# Reading a nanobody interface on methyltransferase G

A tryptophan, with its broad indole ring, sits in a helix near the N-terminus of our target, bacterial ribosomal RNA small subunit methyltransferase G. The binder is a 116-residue nanobody, and each mutant is compared with the running best. All structures and outcomes here are computed, not measured.

Target sequence: MSKPDKREVEKFRSLLNRFGIELSWDQTHKVDIFLDELEEWSKKFNLTGLSSRQSIINELLIDSMMPAPYIPDKGNLLDIGSGAGFPGIPIKICKPGLQCQLMEPNAKKISFLKQVIRLADLEKVDVIKGRIGEEESLLHPEGYDVVTSRGLAPLPQFLTWGAPHLTPGGLIVAFLGSQVEEAMKKSVDVIRKHNLFLFKSIAYSLSGKSSERNLLILKRRGNNT

Starting nanobody: QLQLVESGGGLVQAGGSLRLSCTASGSPGAMGWFRQGPGKEREFVAYITSDGRPAYYADSVKGRFTISRDNAKNTLYLQMNSLKSEDTAVYYCAADRSPTDASPVWGKGTRVTVSS

Numbering runs sequentially along each chain rather than following an antibody scheme.

## D96K

Does D96K, at the base of the binder's CDR3 loop, leave the target more firmly bound? No, the prediction is less firmly. The mutation swaps a short acid for a long base, but neither the start nor the mutant has a reliable pose, so contacts cannot explain the loss.

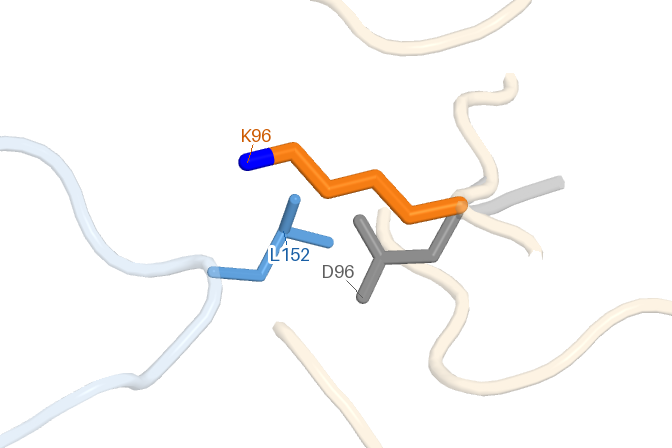
D96K near target L152, with the old side chain gray, the new one orange and target residues blue. Here and below, any dashes link polar atoms that lie close in one sampled model; the description keeps to bonds found in a majority of the models.

## D96T

Is D96T enhancing, neutral or detrimental? Detrimental to predicted affinity. Threonine removes the charge and branches close to the backbone, and the binder's placement remains uncertain.

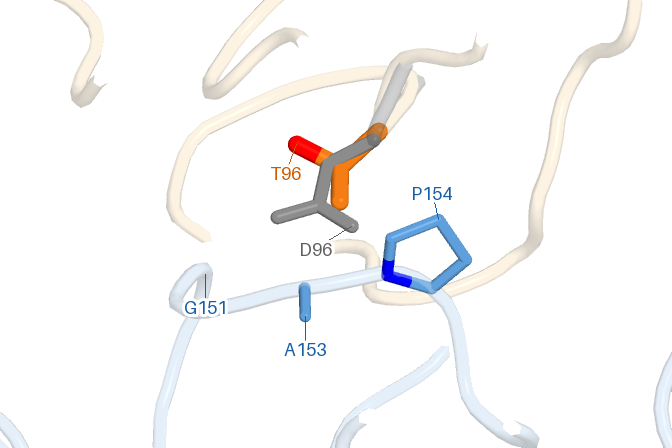
D96T with target G151, A153 and P154.

## P54E

Is P54E, in the binder's CDR2 region, worth making? Probably not, as binding is predicted to fall. A flexible acid replaces rigid proline, with no dependable pose to show why that hurts.

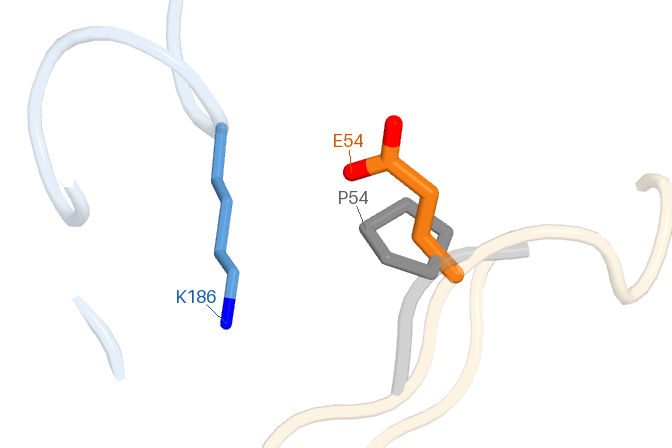
P54E with target K186.

## Y47H

Is it fair to say that Y47H outperforms the running best? No, it is predicted to underperform. Histidine puts a smaller, more polar ring just before CDR2, and the docking stays unresolved.

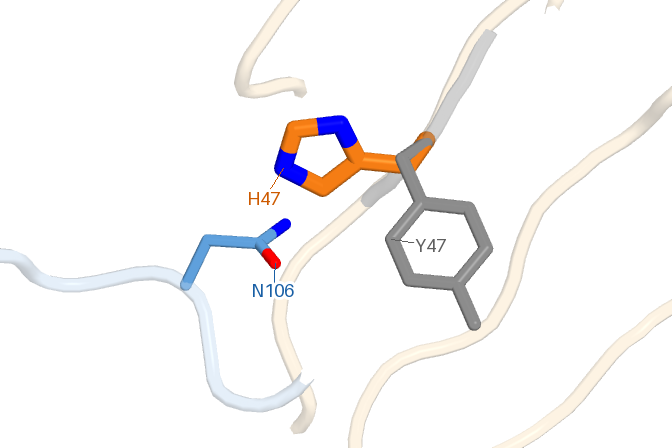
Y47H with target N106.

## A30N

Does A30N compromise binding? Yes, in the prediction it does. A polar amide replaces a methyl group in CDR1, again without trustworthy contacts to interpret. The start remains the running best.

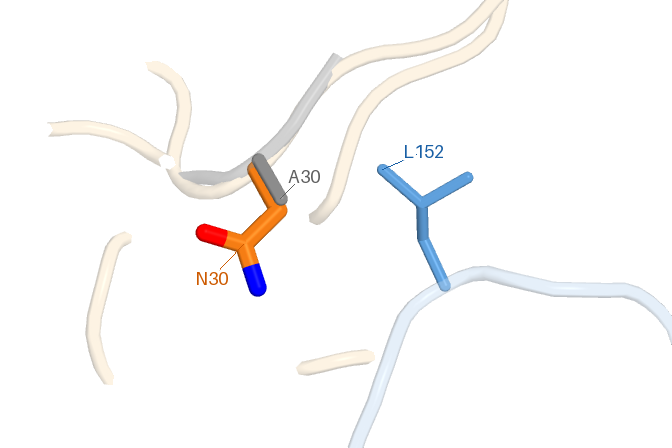
A30N with target L152.

## P54Y

Would P54Y hold the target more firmly? Yes, it is predicted to. The binder now has a credible pose, in which Y54 rests against target H29.

An aromatic ring suits the flat surface of a histidine. Since glutamate fares worse here, the gain probably reflects what tyrosine adds more than the removal of proline. P54Y is carried forward.

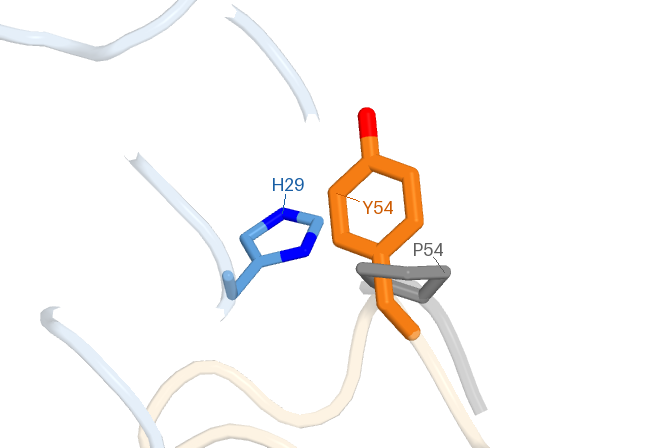
P54Y with target H29.

## T100Y

How would you classify T100Y in CDR3: enhancing, neutral or detrimental? Neutral, with about the same predicted affinity. Binder T100 lies against target P96, and tyrosine keeps that contact while also reaching target Q27. Touching more of the target need not improve a design, and T100 stays.

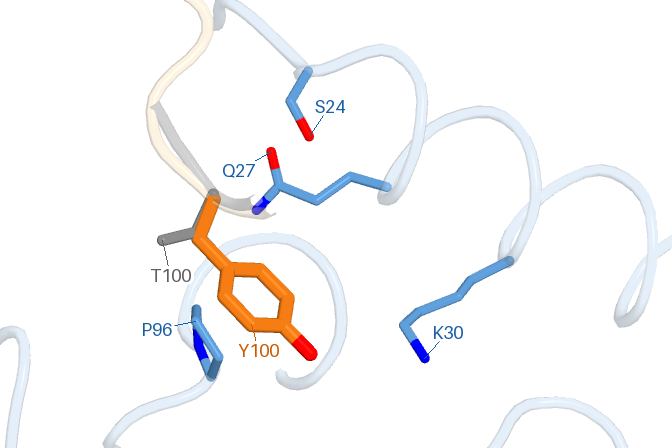
T100Y with target S24, Q27, K30 and P96.

## D96Q

Is D96Q worth a try? Probably, yes: a gain in binding is predicted. Both aspartate and glutamine sit against target S24 and W25 and hydrogen-bond to the W25 backbone.

The contacts alone therefore do not explain the gain. A longer, neutral amide may form the bond with better geometry, or cost less to bury than a carboxylate. D96Q joins P54Y in the running best.

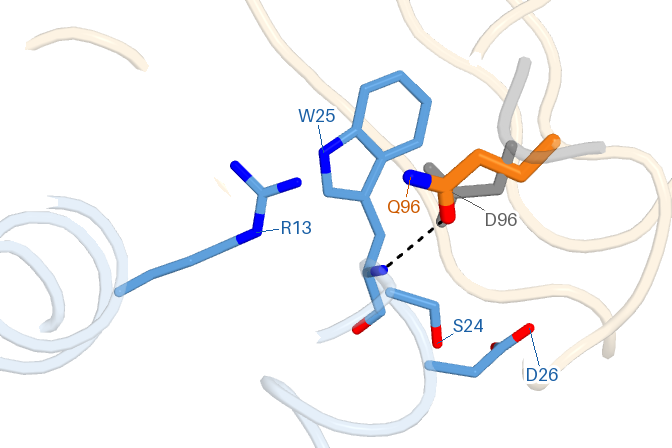
D96Q with target R13, S24, W25 and D26.

## Q96S

Can we say that Q96S outperforms the running best? No, its modelled binding is weaker. Serine only grazes target W25, losing both the backbone hydrogen bond and the contact with S24. It is polar like glutamine but apparently too short to span the gap, so Q96 stays.

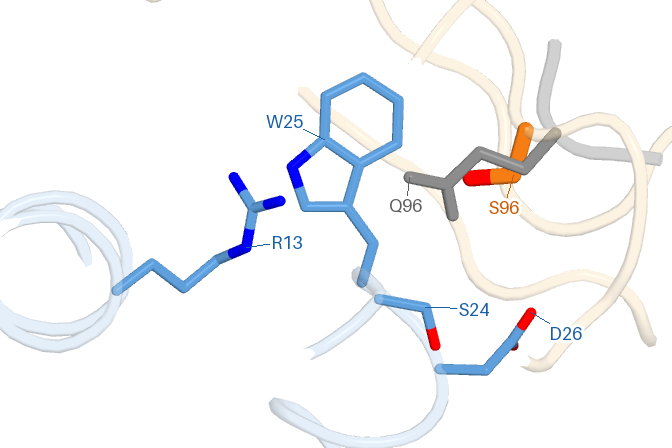
Q96S with target R13, S24, W25 and D26.

## Y47W

Does Y47W compromise binding relative to the running best? Yes, the predicted loss is large. Binder Y47 presses against target W25, whereas the mutant cannot be placed reliably.

A second indole may crowd this spot. The smaller histidine also fares worse, in the starting design, which suggests that tyrosine's size and shape matter. Y47 is kept.

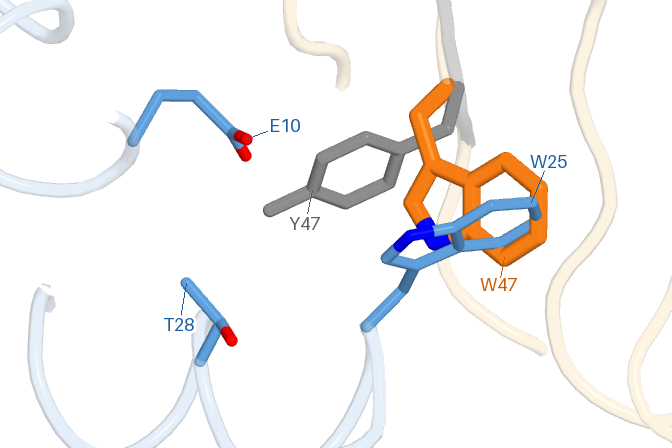
Y47W with target E10, W25 and T28.

## M31F

What about M31F, at the end of CDR1: is the target bound more firmly? Yes, according to the prediction. Methionine and phenylalanine both merely brush target W25, so direct contact offers little explanation.

This position usually faces a nanobody's core, where a rigid hydrophobic ring might steady the neighbouring loops. M31F is carried forward with P54Y+D96Q.

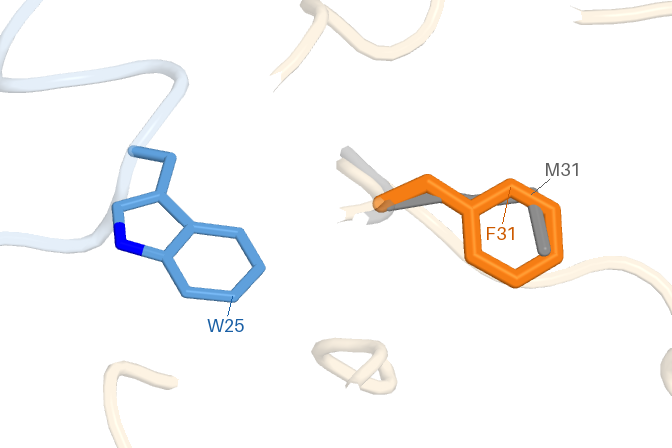
M31F with target W25.

## Q96F

Would you call Q96F enhancing, neutral or detrimental? Strongly detrimental to computed affinity. Glutamine's fit against target S24 and W25 gives way to an uncertain pose. Phenylalanine is bulkier and its side chain cannot supply the hydrogen bond to the W25 backbone, and either could account for the loss. Q96 remains.

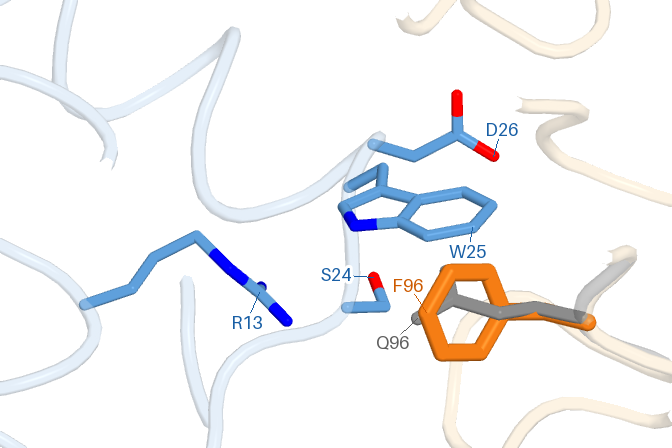
Q96F with target R13, S24, W25 and D26.

## F31R

Is F31R a worthwhile change? Probably not, as binding is predicted to fall sharply. Binder F31 has only a glancing contact with target W25, yet the arginine mutant has no convincing pose. A charge in a normally buried position could disturb the fold, consistent with methionine and phenylalanine both being tolerated. F31 stays.

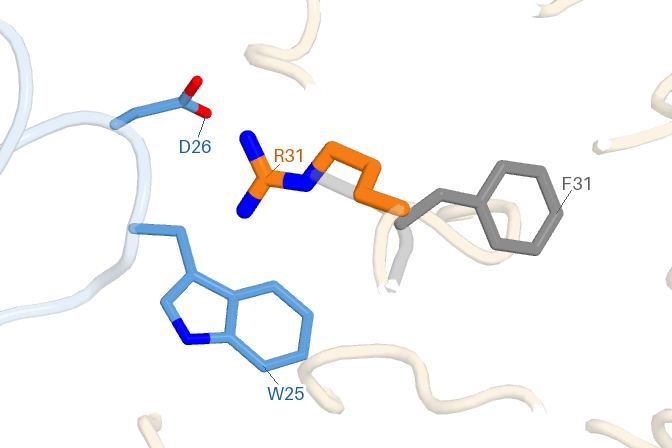
F31R with target W25 and D26.

## T49N

Is it true that T49N, in CDR2, outperforms the running best? No, it is predicted to bind far less well. Binder T49 nestles against target H29, and with asparagine the placement becomes unreliable. Threonine's branched shape and methyl group may provide a fit that the amide cannot, so T49 is retained.

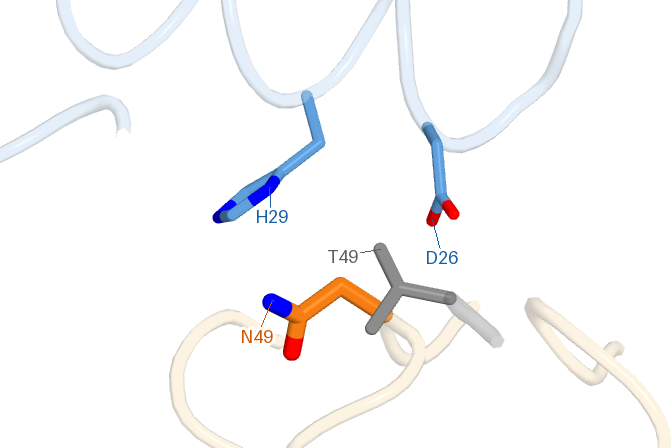
T49N with target D26 and H29.

## What this target wants from a binder

The best design overall is P54Y+D96Q+M31F. It ranks far above the start, and its predicted interface is moderately confident.

Final sequence: QLQLVESGGGLVQAGGSLRLSCTASGSPGAFGWFRQGPGKEREFVAYITSDGRYAYYADSVKGRFTISRDNAKNTLYLQMNSLKSEDTAVYYCAAQRSPTDASPVWGKGTRVTVSS

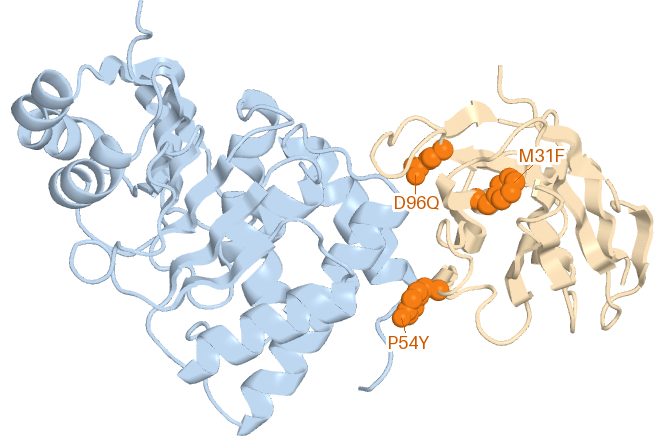
The final complex, with the target pale blue, the binder pale orange and side chains that differ from the start as orange spheres.

The predictions favor a binder that surrounds target W25. Binder A30, F34, Y47 and Q96 all lie against it, and Y47 and Q96 also hydrogen-bond to its backbone. Of the residues tried, tyrosine suits position 47 best, and the long, neutral, polar glutamine suits 96. Position 31 prefers a hydrophobic side chain, phenylalanine over methionine, perhaps as internal support.

Target H29 is a second anchor, met by binder T49, Y54 and Y56, with Y56 hydrogen-bonding to both H29 and target D32. Here the predictions favor compact threonine at 49 and an aromatic ring at 54.

Other modelled contacts are untested by mutation. Binder S50 hydrogen-bonds to target D26, the backbone of binder P99 bonds to target S24, and binder D59 forms a salt bridge with target R7, though it also lies near the like-charged target D5.

The changes to avoid in the binder are lysine, threonine, serine or phenylalanine at 96, histidine or tryptophan at 47, arginine at 31, glutamate at 54, and asparagine at 30 or 49. Enlarging T100 to tyrosine brings no predicted benefit.